# Designing a minibinder for SH3 domain-binding glutamic acid-rich-like protein

Target sequence: MVIKVFIASSSGSTAIKKQQQDIMGFLTVNKIDFEECDIVTSEDNRKWMREHVPEDFRPTTGVPLPPQIFNEEHYCGNYEAFFDAREEHAVYAFLGLTAPPGSKEAEALTRREQQ

Starting binder: NSHYEDKMIKKTVLTLLNEVKELLKEKDFDAELAKSLNKMVVRIFEKYGIDFSEELVQMRFEVMDQVDERQ

The predicted pose of the binder on its target:
Amino acid sequence: MVIKVFIASSSGSTAIKKQQQDIMGFLTVNKIDFEECDIVTSEDNRKWMREHVPEDFRPTTGVPLPPQIFNEEHYCGNYEAFFDAREEHAVYAFLGLTAPPGSKEAEALTRREQQ
Amino acid sequence: NSHYEDKMIKKTVLTLLNEVKELLKEKDFDAELAKSLNKMVVRIFEKYGIDFSEELVQMRFEVMDQVDERQ
Repeated sequence: MVIKVFIASSSGSTAIKKQQQDIMGFLTVNKIDFEECDIVTSEDNRKWMREHVPEDFRPTTGVPLPPQIFNEEHYCGNYEAFFDAREEHAVYAFLGLTAPPGSKEAEALTRREQQ
Repeated sequence: NSHYEDKMIKKTVLTLLNEVKELLKEKDFDAELAKSLNKMVVRIFEKYGIDFSEELVQMRFEVMDQVDERQ
């Protein structure tokens, strides 16, 4: 399974830059392998992202903006969805991965199940 | 004043990019010129420390999409 993070290397937006850094920094610290797919430098990446972000998850303007997160071809979500998943200790689930044993997410899942 | 000038520049650029997007629908408009204008806007904003609003970012990517469709 390959996690793909679609980003813009030169979006012009500090907000998008910080969101991209936040996602990629989290994946790096947690040793989750991922591929960085730049939509500014690659027409193929722009086309792929546009074609694979589900219609229901497009913004009102109709143009999906980076960052966008995929597990292979499966859409995981945008920055807001990632942020919410992290707040709930559910990032591995959000990525379609299994939380490592002994991780904070694995512990949080155990607590929820013991209710 | 500086805040007012930034707002006017952003509005002008948004209008420009929207016109470029519409012109790209016509076969006669040069897609390489559109790419150059799109890049130039980023360079200008970076030089003067002007941040892109969400609307400007979206318009930039809409222009890129129109260029891609011409290919």

All structures and binding effects described here come from a computer model, and none is measured.

## The binder's third helix

What does Q58W/D68Q do to the starting binder? The design ranks lower, so the parent sequence, the best so far, stays unchanged. In that parent, Gln58 rests against the target's Leu65, and Asp68 forms a salt bridge with the target's Arg46. The model cannot place the new design with confidence. Either the bulk of tryptophan or the lost charge could be responsible.

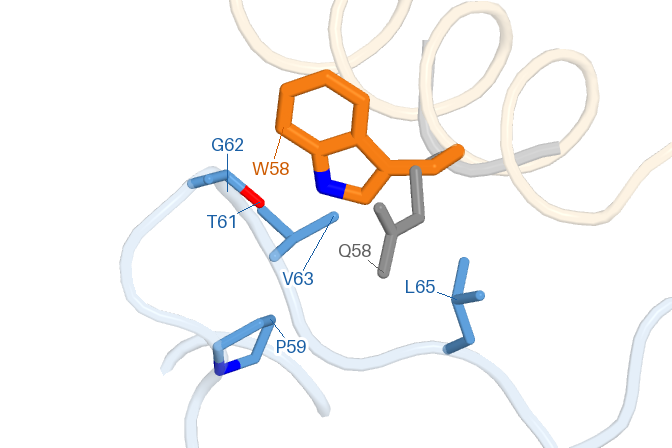
Q58W near the target's Val63 and Leu65, with the old side chain gray, the new one orange and target residues blue. The close-ups each come from a single predicted structure, whose polar contacts are dashed; the text goes by what most predictions agree on, which may be fewer bonds.

How does lengthening an acidic side chain with D65E affect binding? Predicted affinity is much higher, and this design becomes the parent sequence. Asp65 formed a salt bridge with the target's Arg50. Glu65 lies against Arg50 without that bridge and also reaches the target's Val63, while the binder's Phe61 loses touch with the target's Pro66. The bridge appears dispensable, though the contacts do not fully explain so large a gain.

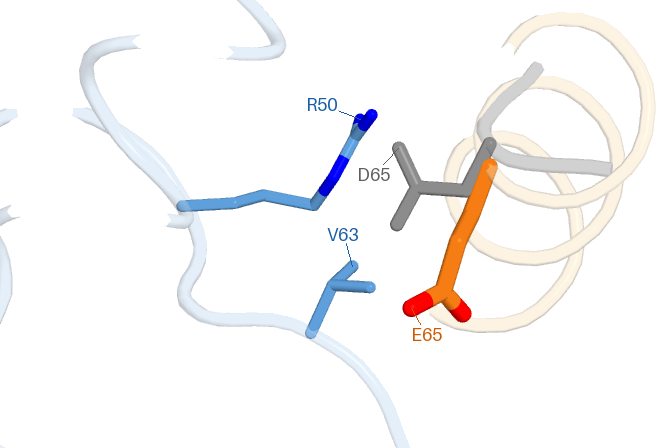
D65E beside the target's Arg50 and Val63.

What follows from R60S/F61D? The design is far less likely to bind, by the model, and has no reliable pose. In the parent sequence, Arg60 hydrogen-bonds to the backbone of the target's Ser10, and Phe61 sits on the target's Ala8, Ile39 and Val40. Putting a carboxylate on that nonpolar patch is probably costly, although the shortening at position 60 may contribute.

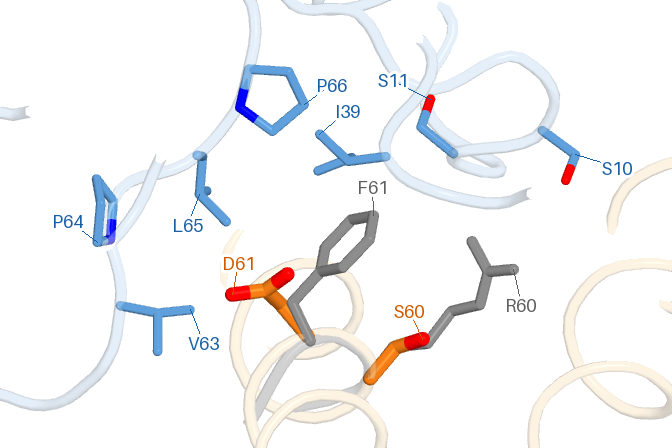
R60S/F61D laid onto the parent's pose, near the target's Ser10, Ser11, Ile39 and Pro66.

What happens when E65A removes the charge at position 65? The design ranks higher and is carried forward. Ala65 still touches the target's Arg50 but no longer reaches Val63, and the binder's Gln58 loses contact with the target's Thr61 and Leu65. These losses do not explain the improvement. Alanine's strong preference for helices may help, and the position seems to need no acid.

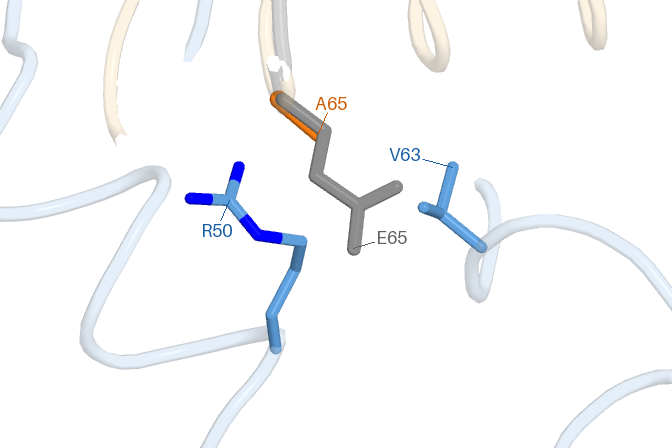
E65A beside the target's Arg50 and Val63.

## Around the target's serine-rich loop

How does D6E/R60F compare with the parent sequence? It is expected to enhance affinity greatly, and both substitutions are kept. Position 6, in helix 1, makes no lasting target contact with either side chain. Phe60 gives up arginine's hydrogen bonds to the backbone of the target's Ser10 and Ser11, and only grazes Ser10.

Helix 2, however, gains contacts: its Val42 meets the target's Val40, and its Phe45 meets Ser10 and Ser11. Meanwhile the binder's Asp51 and Val57 lose contacts with the target's Thr14 and Ile16, respectively. The new ring may help seat helix 2, but this design cannot separate the two substitutions.

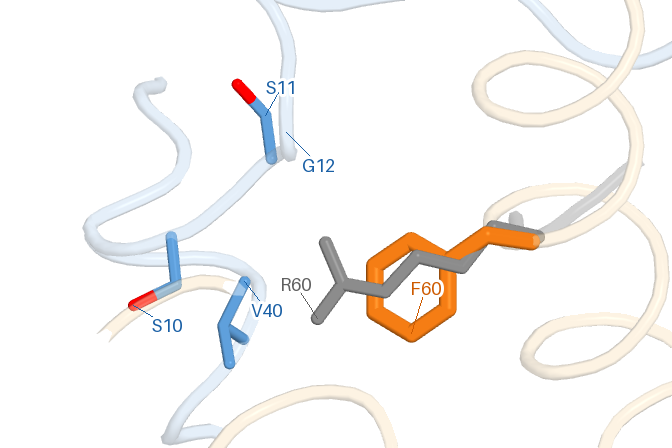
R60F near the target's Ser10, Ser11, Gly12 and Val40.

What is the effect of I50T/V57R? This design ranks far lower, and the model finds no convincing pose. The parent's Ile50, in a loop, only brushes the target's Gly12, while Val57 in helix 3 fits against Gly12 and Ser13. A long, charged arginine may not fit there, and threonine could weaken the binder's own packing.

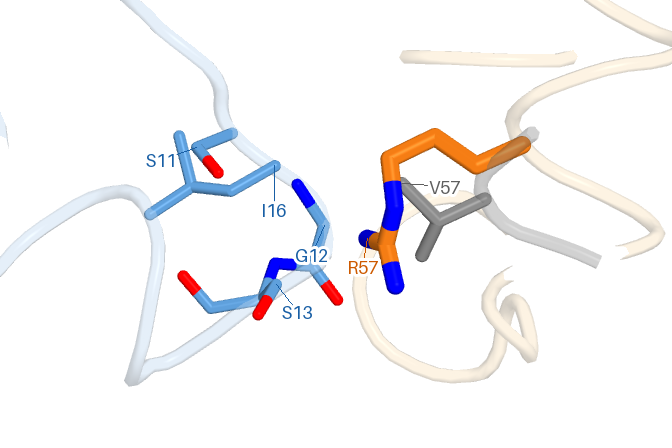
V57R near the target's Gly12, Ser13 and Ile16.

And leucine at two positions, E46L/F61L? The pair is predicted to be very harmful. Glu46 in helix 2 hydrogen-bonds to the target's Ser10, whereas leucine can only lean on it. Phe61 spans the target's Ala8, Ser11, Ile39, Leu65 and Pro66, of which Leu61 retains just Ile39 and Pro66. New contacts elsewhere, such as the binder's Met64 on the target's Val40, apparently cannot offset a lost hydrogen bond and a less well covered patch.

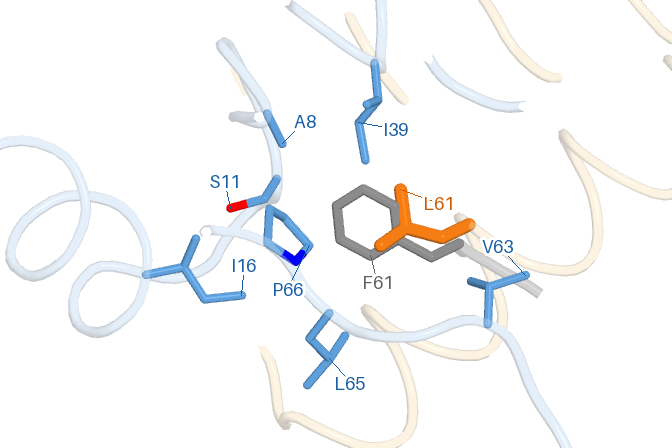
F61L among the target's Ala8, Ser11, Ile39, Leu65 and Pro66.

How does the model judge E46F/D68E? Predicted affinity is much lower, and the binder's placement is uncertain. Phenylalanine cannot reproduce Glu46's hydrogen bond to the target's Ser10. The parent's Asp68 forms salt bridges with the target's Arg46 and Arg50 while lying close to the like-charged Glu43. Glutamate keeps the charge, but its extra length might disturb that balance. Either substitution could account for the drop.

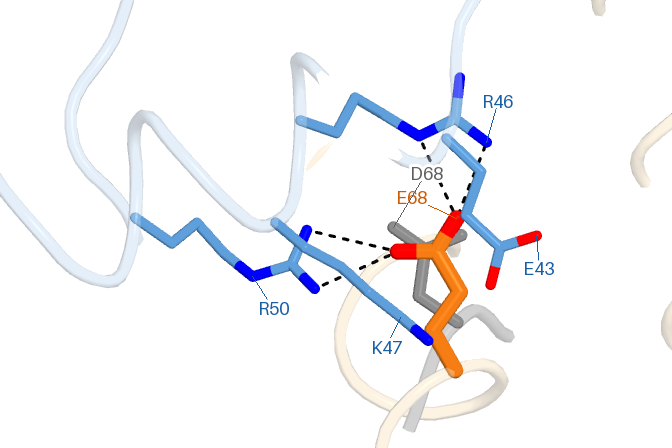
D68E among the target's Glu43, Arg46, Lys47 and Arg50.

What about shortening two acids with E46D/E62D? The design is more likely to bind, by the model, and becomes the parent sequence. Asp46 preserves the hydrogen bond to the target's Ser10. In helix 3, Glu62 merely touched the target's Gly62, whereas Asp62 hydrogen-bonds to the backbone of the target's Val63. Shorter side chains have less freedom to lose on binding, which could help at either position.

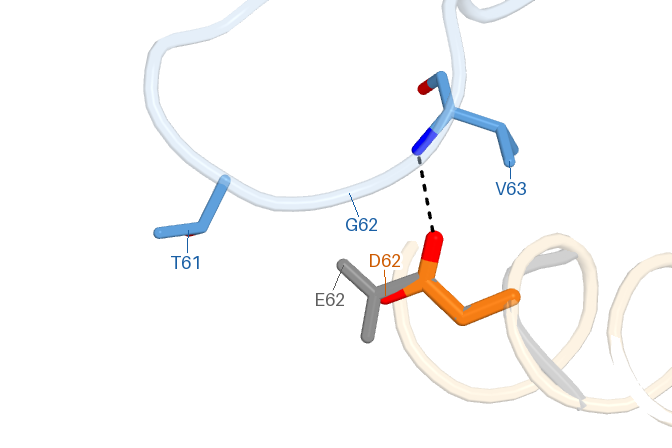
E62D beside the target's Thr61, Gly62 and Val63.

## The binder's amino terminus and its third helix

Does H3P alter the prediction? It is predicted to be harmless but no real help, so the parent sequence keeps His3. Neither side chain makes a steady contact with the target. Proline often disrupts helices, but is probably tolerated this near the start of helix 1.

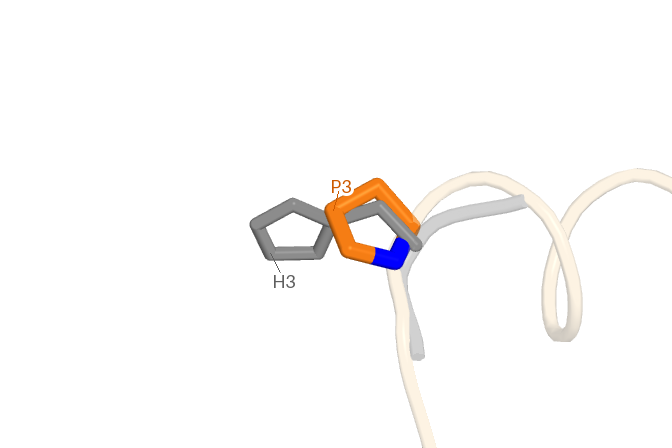
H3P, with no target residue near enough to be drawn.

What does F61I/D68T do? It is expected to reduce affinity sharply. Ile61 keeps most of phenylalanine's partners but loses the target's Leu65. Thr68 has none of aspartate's salt bridges to the target's Arg46 and Arg50, and touches the target's Thr41 instead. The pose shifts, pulling the binder's Val42 and Phe45 away from Val40, Ser10 and Ser11 on the target. Both the ring and the charge may help hold the binder in register.

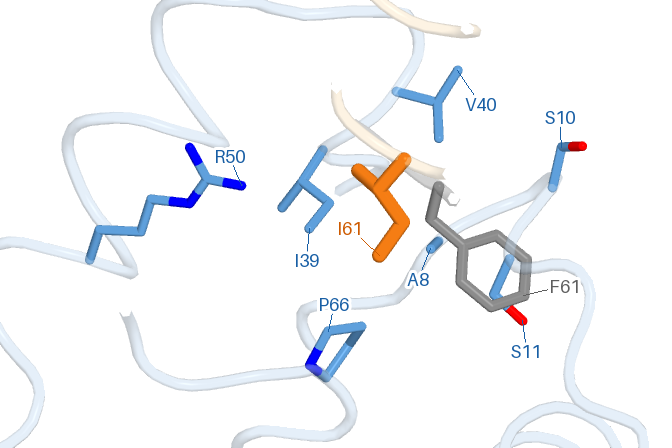
F61I near the target's Ala8, Ser11, Ile39 and Pro66, with the old binder laid onto the new pose.

Where does I50R/D68N stand? It ranks far below the parent sequence and yields no trustworthy pose. Asparagine resembles Asp68 in size but lacks the charge that pairs with the target's Arg46 and Arg50. The binder's Ile50, only lightly touching the target's Gly12, also becomes long and charged, so the loss cannot be assigned to position 68 alone.

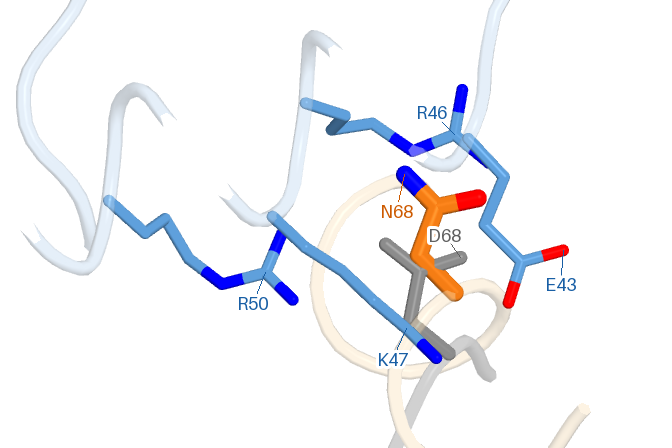
D68N laid onto the parent's pose, near the target's Glu43, Arg46, Lys47 and Arg50.

## Helices 2 and 3 at the target's Ser10 and Arg50

How do the nonpolar exchanges F45L/V57I fare? The design is much less likely to bind, by the model. The binder's Phe45 lies across the target's Ser10, Ser11 and Gly12, but Leu45 makes no steady contact. The binder's Val42 moves from the target's Val40 to Ser10. Since Ile57 touches the target's Ser13 just as valine did, the missing ring is the likelier cause.

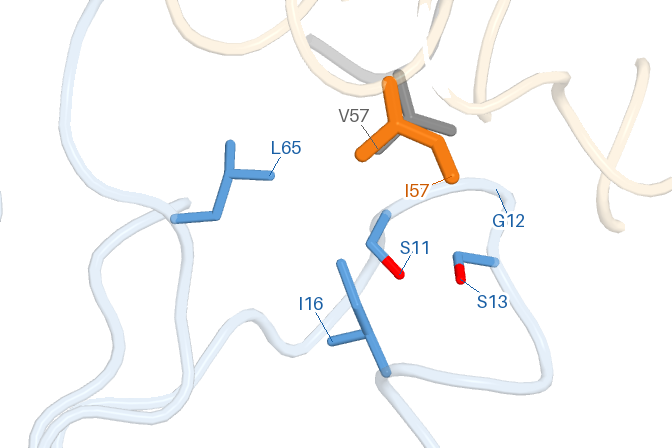
V57I near the target's Gly12, Ser13 and Ile16.

What does F60L do on its own? Predicted affinity is far lower. Phe60 only grazes the target's Ser10, and Leu60 only grazes Ser11. The larger change is in helix 2, where Val42 loses the target's Val40 and Phe45 loses Ser10 and Ser11. These are the contacts that appeared with D6E/R60F, suggesting that Phe60 acts indirectly by positioning its neighbours.

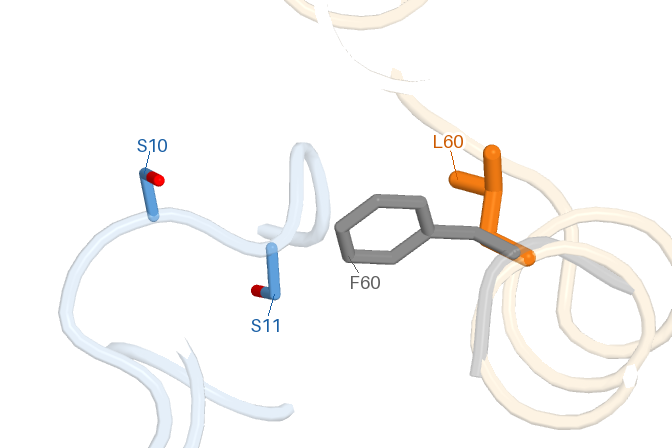
F60L beside the target's Ser10 and Ser11.

What comes of E69D, near the end of helix 3? The design ranks about level with the parent sequence, which retains Glu69. Either acid forms a salt bridge with the target's Arg50. The binder's Asp68 loses its own bridge to Arg50 at little apparent cost, perhaps because position 69 still supplies a countercharge.

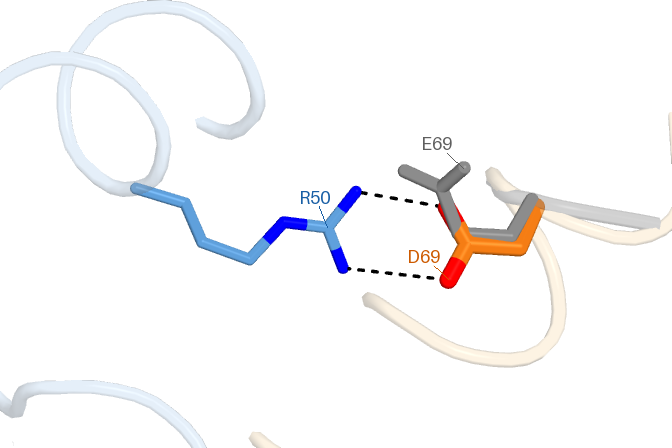
E69D beside the target's Arg50.

How is binding affected by tyrosines in helix 2, V42Y/F45Y? The design ranks much lower and is not kept. Tyr42 still touches the target's Val40, and Tyr45 still covers Ser10, Ser11 and Gly12. However, the binder's Asp46 loses its hydrogen bond to Ser10. Extra bulk at position 42 or the hydroxyl at position 45 may disturb the local fit.

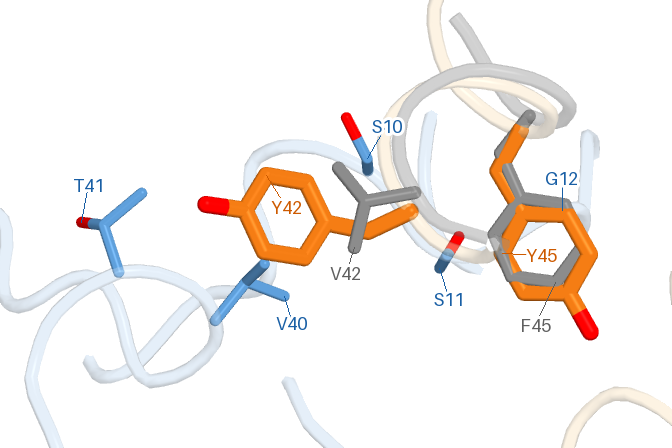
V42Y/F45Y near the target's Ser10, Ser11, Gly12 and Val40.

## What the target asks of a binder

The best design carries D6E/E46D/R60F/E62D/D65A. It ranks far higher than the starting binder, and its interface is predicted with confidence.

Its sequence: NSHYEEKMIKKTVLTLLNEVKELLKEKDFDAELAKSLNKMVVRIFDKYGIDFSEELVQMFFDVMAQVDERQ

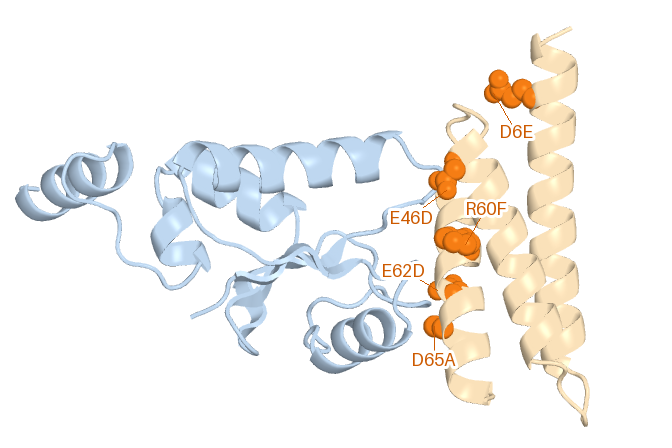
The final complex, with the target pale blue, the binder pale orange and side chains that differ from the start as orange spheres.

The predictions favor phenylalanine at three binder positions. Phe61 covers the target's largely nonpolar patch of Ala8, Ile39, Leu65 and Pro66. Phe45 lies on the target's Ser10 to Gly12, and Phe60 appears to support it. Compact valines at binder positions 42 and 57 meet the target's Val40 and Ser13. The binder's Asp51 and Phe52, never varied, hydrogen-bond to the target's Thr14 and Gly12.

They also favor well-placed acids: the binder's Asp46 at the target's Ser10, Asp62 at the backbone of Val63, and Asp68 between Arg46 and Arg50. Either acid serves at binder position 69, while small, neutral alanine ranks highest of those tried at 65.

The clearest thing to avoid is leucine at binder position 60. Designs also rank lower when they replace Phe45, Phe61, Ile50 or Asp68, make position 46 nonpolar, or enlarge positions 42, 57 or 58. Those substitutions all come in pairs, so each warning is less certain on its own.